# Mutational analysis of a nanobody against a DUF413 protein

The target was a DUF413 domain-containing protein from Oceanospirillales.

Target sequence: MSQIQAKSFETSKKFFDDANFPRGFQRSGDFTRQQADILENMGDALKSLHEGTREAATDEEVRFVDFCQQKLEPINAVERAWAAYCKALARKQIYFTASSSASEADYENTETDD

Starting nanobody, numbered sequentially along the chain: EVQLVESGGGVVQPGGSLRLSCAASGFTYVALVSEWVRQAPGKGPEWVSSIIYLSNEILYADSVKGRFTISRDNSKNTLYLQMNSLRPEDTALYYCARGGLLRGLLGGRYFDYSSQGTLVTVSS

A model of the two together, with the target as the first chain:
């Protein structure tokens, strides 16, 4: 029996979000090709870890959970891809809230300053 | 069970300052965004400010930009709104809300969790 080293973020399911990204992640304009691949292949595991319905089993997964709790800054491609996904979702929600009030939202880009 | 409890409202003169707090309990770390919304007497809700957690992106309504500052303290699971240079038109019930991750990923929608609200009155 071969010993299989535990691989982080394993899942048997591709991850899709047709309601928010009807043409998939790669064609949305919100993600790099690498990020879209990460989301598609690992997104179900990333979502489950973020939600707490899956327990972290590797050091990478433990770090990912800490990143989702904002105890750590993103340092790898997986964490950056998940951050990009969550940002895209949050922006859709902010746009909805702002468009239902009488004011236009105007926002600062703080990614370089903070 | 998710619970949002705000505090810090009160009566203040024009030009004054107040700091609102919104403490969350029952949340895990799955919120995508938190926001402040206000509702003046006899009017509909008005979005004030939002913060996107994982990217630290912050947005303000034009009516409050430069006067209000949103911030958070993750260790206390608390959202803040610092309100400076207050004007009579800022008088409203202020409440906080959070957009969740879970419902949006499954159905393309977010749960809105909101607090009961704290009254801010700006008058001489």
């Amino acid at each position: 029996m071969s010993q299989i080293q535990a691989k982080s973020f394993e899942t048997s399911k591709k991850f899709f979000d047709d309601a928010n990204f009807p043409r998939g992640f790669q064609r949305s304009g919100d993600f790099t090709r690498q990020q879209a691949d990460i989301l598609e292949n690992m997104g179900d595991a990333l979502k489950s870890l973020h939600e707490g319905t899956r327990e972290a089993a590797t050091d990478e997964e433990v770090r990912f959970v800490d990143f989702c709790q904002q105890k750590l800054e993103p340092i790898n491609a997986v964490e950056r891809a998940w951050a990009a996904y969550c940002k895209a979702l949050a922006r859709k929600q902010i746009y909805f809230t702002a468009s239902s009030s009488a004011s236009e939202a105007d926002y600062e880009n703080t990614e370089t300053d903070d | 069970e998710v619970q949002l409890v705000e505090s810090g409202g009160g009566v203040v003169q024009p030009g004054g300052s107040l700091r609102l707090s919104c403490a969350a309990s029952g949340f895990t770390y799955v919120a995508l965004v938190s926001e402040w919304v206000r509702q003046a007497p006899g009017k509909g809700p008005e979005w004030v400010s939002s913060i996107i957690y994982l990217s630290n992106e912050i947005l303000y309504a034009d009516s409050v930009k430069g006067r209000f500052t949103i911030s958070r303290d993750n260790s206390k699971n608390t959202l803040y709104l610092q309100m400076n240079s207050l004007r009579p038109e800022d008088t409203a019930l202020y409440y906080c809300a959070r957009g969740g991750l879970l419902r949006g990923l499954l159905g393309g929608r977010y749960f809105d969790y909101s607090s009961q609200g704290t009254l801010v009155t700006v008058s001489s």

All structures and binding effects were computed rather than measured, and these predictions may be mistaken.

## The helical face of the target

With Leu59→Trp and Leu106→Lys, the predicted affinity of the binder for the target rose. Leu59 had only grazed target Ile94, whereas the broad tryptophan ring lay against Arg91, Ile94 and Tyr95. Position 106 made no lasting contact before or after, and binder Ser55 lost its packing against target Lys87. Trp59 seemed the likelier source of the gain, although the mutations were not separated. This mutant became the reference, the best design so far and the basis for the next mutation.

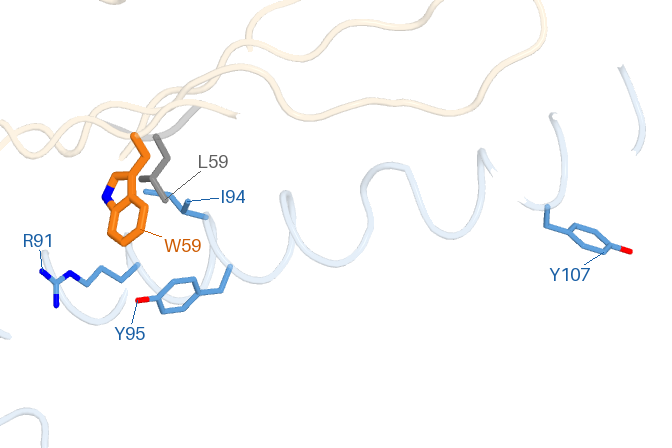
Leu59→Trp, with the old side chain in gray, the new one in orange and target residues, including Arg91, Ile94 and Tyr95, in blue. These views use one predicted model apiece and draw its polar contacts as dashes; the text goes by what most predictions agree on, which may be fewer bonds.

What followed from Trp59→Met was that predicted binding went down. Methionine kept target Ile94 but gave up Arg91 and Tyr95, and the binder shifted, drawing its Val33 away from target Gln93. A flexible chain apparently covered this patch less well than a flat ring, and Trp59 was retained.

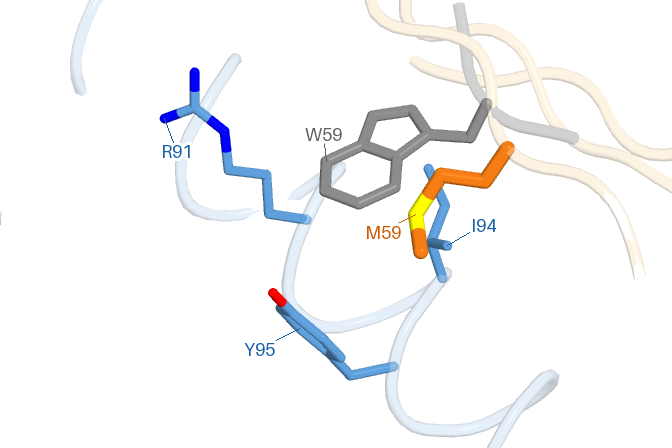
Trp59→Met beside target Arg91, Ile94 and Tyr95.

With Leu101→Phe, the modelled binder appeared to hold the target more tightly. Leucine had touched target His50, Glu51 and Trp82; phenylalanine kept these and extended to Lys47, Tyr85, Cys86 and Leu89. The larger ring probably filled this partly aromatic site between helices more completely. Phe101 joined the reference.

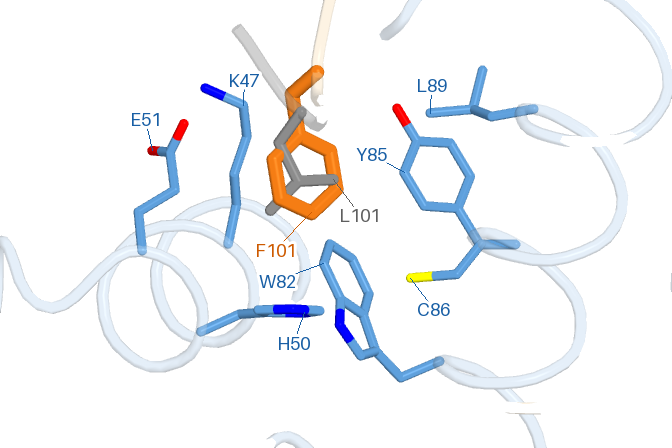
Leu101→Phe among target Lys47, His50, Glu51, Trp82, Tyr85, Cys86 and Leu89.

## The Ala90 patch and the Gln70 loop of the target

The mutant carrying Ile52→Asp and Tyr53→Ser was set against the reference, and its predicted binding was far inferior. Ile52 had rested on target Ala90 and Ile94, and Tyr53 had formed a backbone hydrogen bond with target Gln70. The mutant could not be placed reliably, so its contacts were unknown. A charge facing a nonpolar patch was a plausible cause, but the serine may have contributed.

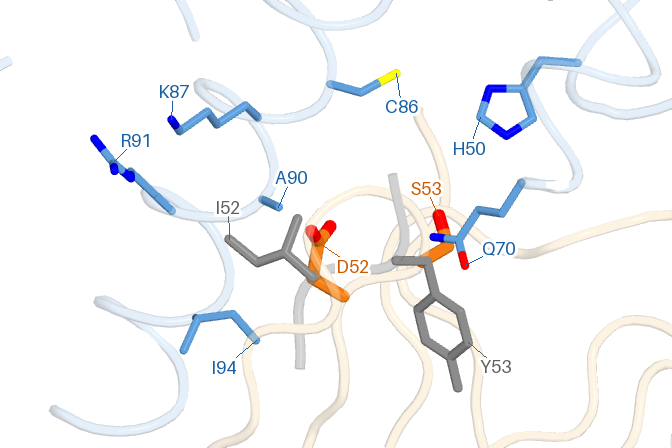
Ile52→Asp and Tyr53→Ser, with target residues including Gln70, Ala90 and Ile94.

Where Val33→Tyr was made, computed affinity dropped steeply. Tyrosine met the same target residues as valine, Ala90, Gln93 and Ile94, and even added a hydrogen bond to Gln93. However, the binder moved, parting its Glu35 from target Thr97 and its Leu105 from target Phe96. The ring seemed too bulky for the site, winning a local bond at the expense of the surrounding fit.

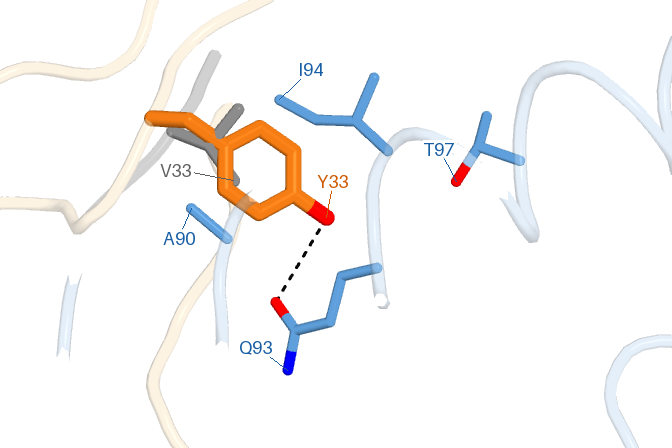
Val33→Tyr beside target Ala90, Gln93, Ile94 and Thr97.

With Leu54→Thr, predicted affinity fell sharply. Leucine had nestled against target Phe67, Cys68, Gln70 and Cys86, while threonine only brushed Gln70 and Ala83. The binder again shifted and lost the hydrogen bond from its Glu35 to target Thr97. The shorter, more polar side chain presumably could not anchor this largely hydrophobic corner.

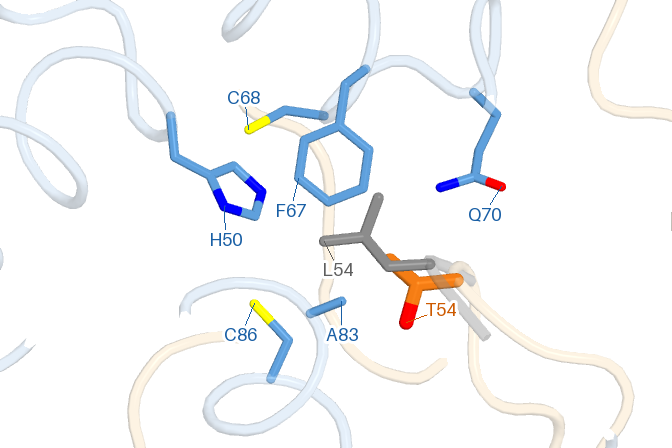
Leu54→Thr, with target residues including Phe67, Cys68, Gln70, Ala83 and Cys86.

What happened when Val33→Tyr was combined with Ile52→Asp was that predicted binding went far down. Both original residues had covered target Ala90 and Ile94, and no trustworthy complex emerged without them. Since Tyr33 alone had still allowed a defined pose, the aspartate appeared to add damage of its own.

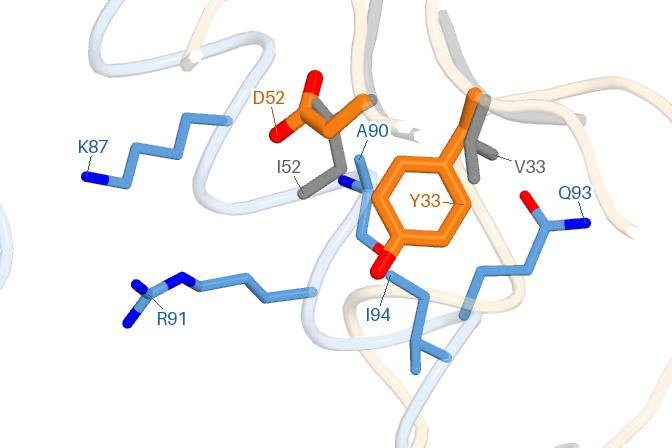
Val33→Tyr and Ile52→Asp, superimposed on the reference pose, near target Ala90, Gln93 and Ile94.

## The basic residues of the target and the interface rim

With Glu57→Arg and Phe101→Leu, the modelled binder appeared to bind much less tightly. Glu57 had formed salt bridges with target Lys87 and Arg91, and Phe101 had occupied the site around target Trp82; the mutant had no dependable pose. Leu101 had supported a defined complex in an otherwise identical design with Glu57, which implicated the arginine, probably through repulsion between positive charges.

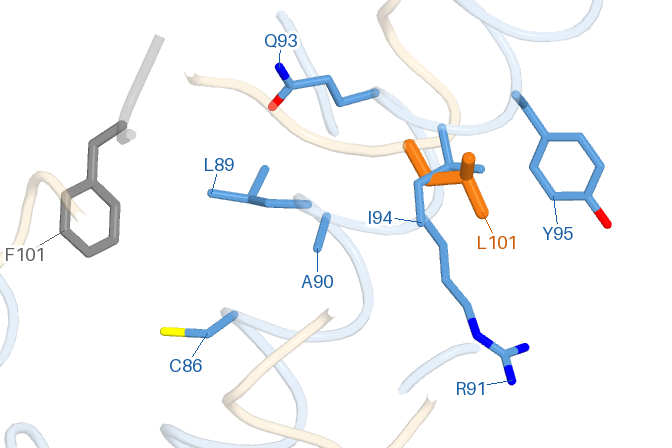
Phe101→Leu, from the double mutant superimposed on the reference pose, with target residues including Cys86, Leu89 and Ala90.

When the Ser55→Asp mutant was compared with the reference, its computed binding proved inferior. Serine had scarcely reached target Lys87, and aspartate formed a salt bridge with it. Meanwhile binder Trp59 lost target Arg91, and binder Leu54 exchanged target Cys68 for Ala83. The new ion pair may not have repaid the disturbed packing and the cost of stripping water from a carboxylate.

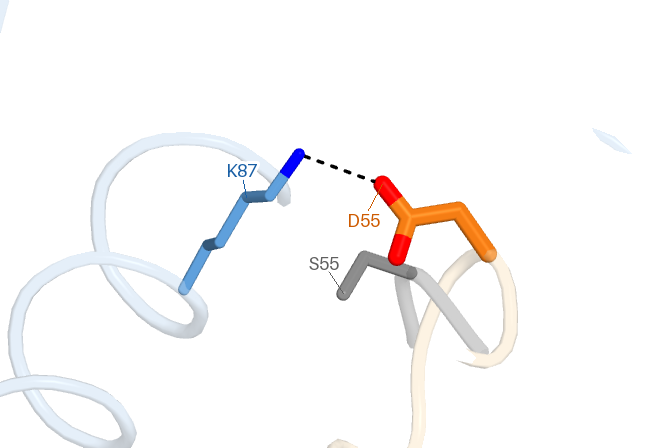
Ser55→Asp beside target Lys87.

Where Ile52→Met and Tyr110→Leu were introduced, predicted affinity slipped a long way. Ile52 had lain on target Ala90 and Ile94, and Tyr110 on target Lys92 and Gln93. Both replacements were hydrophobic, yet no convincing arrangement was found. This suggested that shape mattered too, without showing which mutation was responsible.

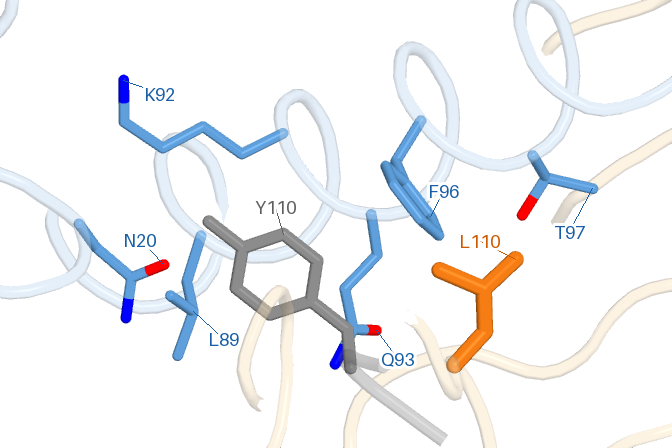
Tyr110→Leu, with target residues including Lys92, Gln93 and Phe96.

With Thr28→Ile and Glu57→Ala, the expected affinity fell greatly. Thr28 had made only glancing contact with target Glu51, whereas Glu57 had paired with target Lys87 and Arg91. The placement of the mutant was uncertain, and removal of the salt bridges was the likelier, though unproven, explanation. The reference remained the design that had introduced Phe101.

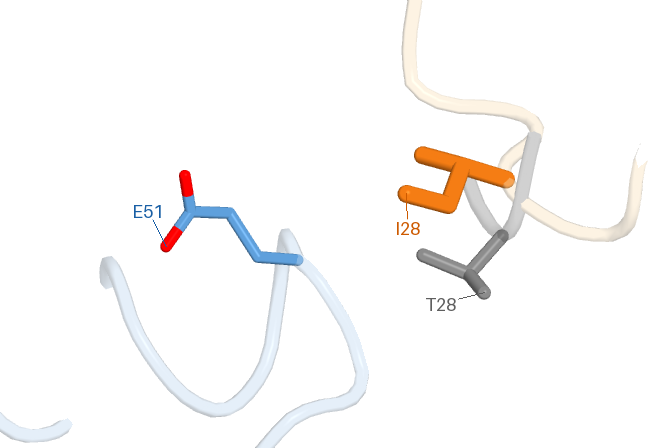
Thr28→Ile, superimposed on the reference pose, beside target Glu51.

## Around target Gln93

The effect of Leu32→Ile together with Gly99→Thr was that predicted binding went up. Isoleucine preserved the contacts with target Cys86 and Leu89 and added Ala90, while threonine settled against target Gln93, which glycine had hardly reached. Binder Tyr110 gained a backbone hydrogen bond to the same glutamine, although binder Tyr29 left target His50 and Glu51. These modest changes seemed to improve the fit along the helix, but neither could be credited alone. Both entered the reference.

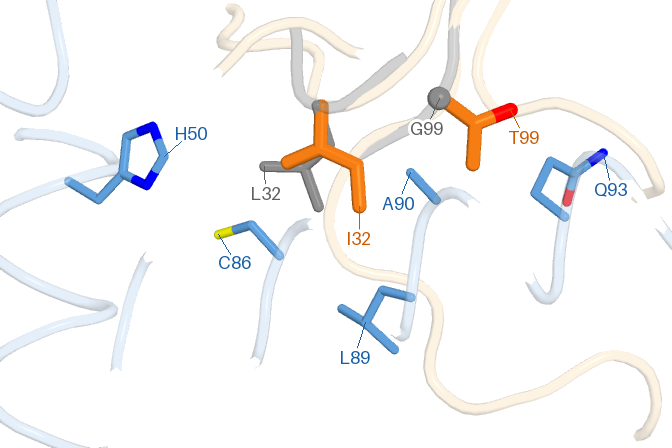
Leu32→Ile and Gly99→Thr near target His50, Cys86, Leu89, Ala90 and Gln93.

With Tyr110→Asp, the binder was predicted to bind about as tightly as before. Tyrosine had provided the backbone bond to target Gln93 and leaned on Phe96, while aspartate merely skimmed Gln93. These contacts apparently contributed little on balance, and the reference kept Tyr110.

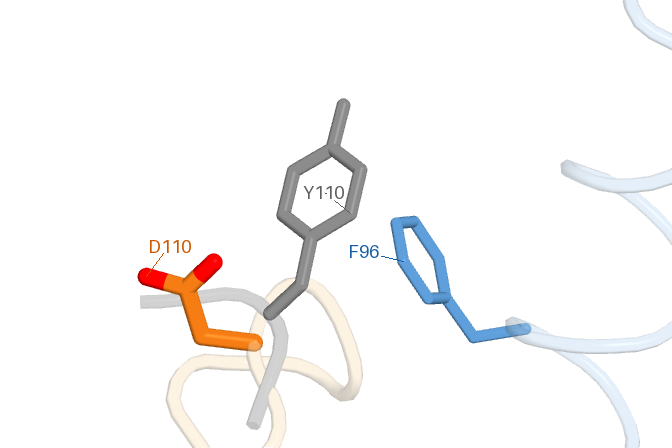
Tyr110→Asp beside target Phe96.

Set against the reference, the Val33→Ala mutant showed inferior predicted binding. Valine had spanned target Ala90, Gln93 and Ile94, but alanine retained only a faint contact with Ala90. The binder repositioned, and its Glu35 separated from target Thr97. Taken with the tyrosine result, this implied a narrow size preference at position 33.

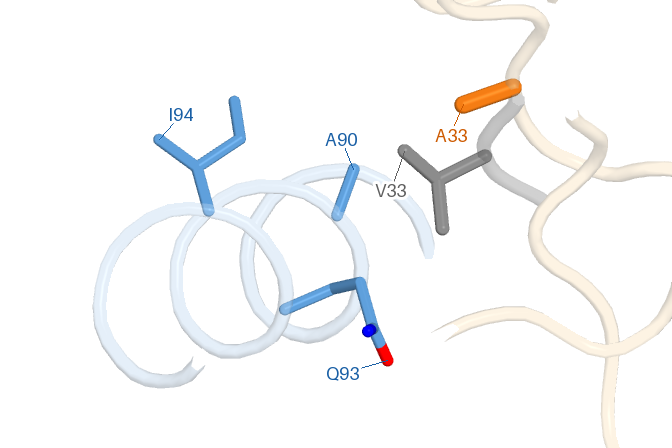
Val33→Ala beside target Ala90, Gln93 and Ile94.

## The CDR2 and CDR3 loops of the binder

Where Tyr53→Leu and Gly107→Arg were made, computed affinity was essentially preserved. Tyr53 had packed against target Gln70 and shared a backbone hydrogen bond with it, whereas leucine touched it only lightly. Position 107 had no persistent partner in either form. The tyrosine therefore looked dispensable in this context, but neither mutation was carried forward.

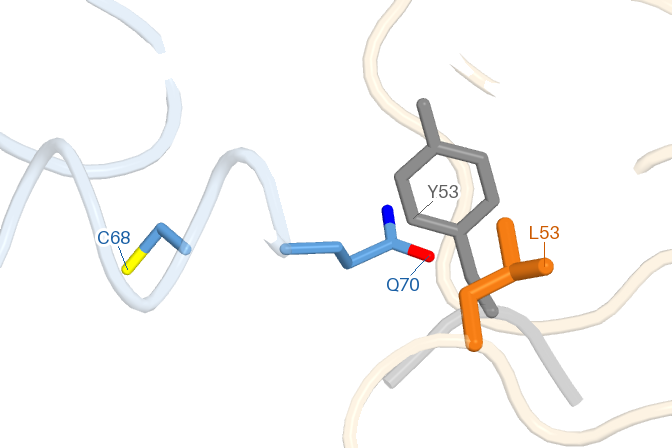
Tyr53→Leu beside target Cys68 and Gln70.

With Ile52→Gln, predicted affinity fell steeply. In place of the packing of isoleucine on target Ala90 and Ile94, there was no reliable binding mode. This mutant isolated position 52 and, in line with those containing aspartate or methionine there, suggested a need for a compact, branched, nonpolar side chain.

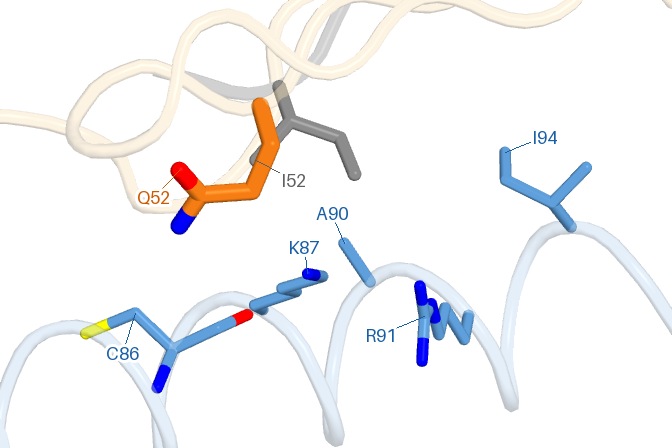
Ile52→Gln near target Cys86, Lys87, Ala90, Arg91 and Ile94.

What came of Arg103→Trp was that predicted binding went down markedly. Arginine had held no stable contact, and tryptophan only grazed target Ala19 and Asn20. Binder Phe111 lost target Thr97, while binder Val30 gained contacts with target His50, Cys68 and Gln69. These changes did not explain so large a loss, and Arg103 was retained.

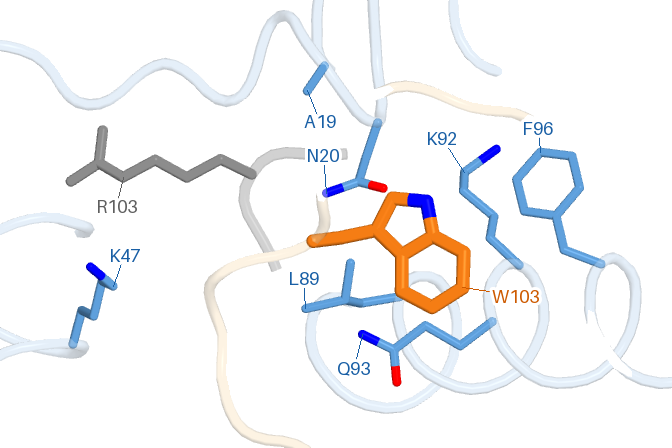
Arg103→Trp, with target residues including Ala19 and Asn20.

## The interface as a whole

The best design combined Leu32→Ile, Leu59→Trp, Gly99→Thr, Leu101→Phe and Leu106→Lys. It was predicted to bind far better than the starting nanobody, with a confidently modelled interface.

Final sequence: EVQLVESGGGVVQPGGSLRLSCAASGFTYVAIVSEWVRQAPGKGPEWVSSIIYLSNEIWYADSVKGRFTISRDNSKNTLYLQMNSLRPEDTALYYCARTGFLRGLKGGRYFDYSSQGTLVTVSS

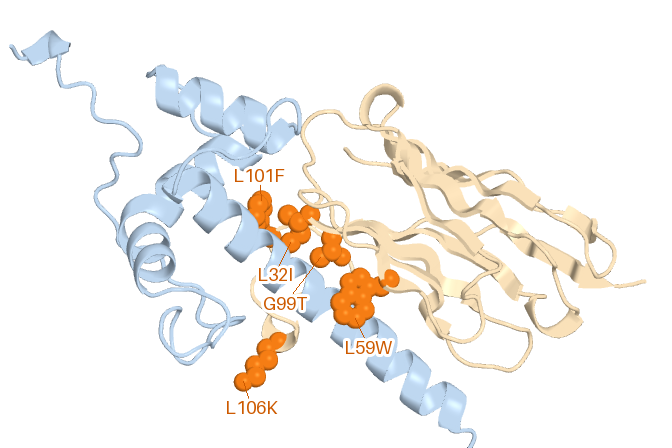
The final complex, with the target in pale blue, the binder in pale orange and the side chains that differ from the start as orange spheres.

The predictions favored close nonpolar packing along the target helix from Trp82 to Thr97. At the centre, target Ala90 and Ile94 were best matched by the compact, branched Val33 and Ile52 of the binder, with Ile32 and Thr99 favored as a pair nearby. On the flanks, large aromatic side chains suited binder positions 59 and 101, and leucine at 54 suited the corner formed by target Phe67, Cys68 and Cys86. The preferred polar arrangement kept an acidic residue at binder position 57, opposite target Lys87 and Arg91, and preserved the hydrogen bond from binder Glu35 to target Thr97.

The predictions disfavored a much larger or smaller residue at binder position 33, polar residues at 52 or 54, a positive charge at 57, aspartate at 55 and tryptophan at 103. Positions 53 and 110 each tolerated a substitution. An added hydrogen bond or salt bridge brought no predicted benefit when the packing around it was disturbed.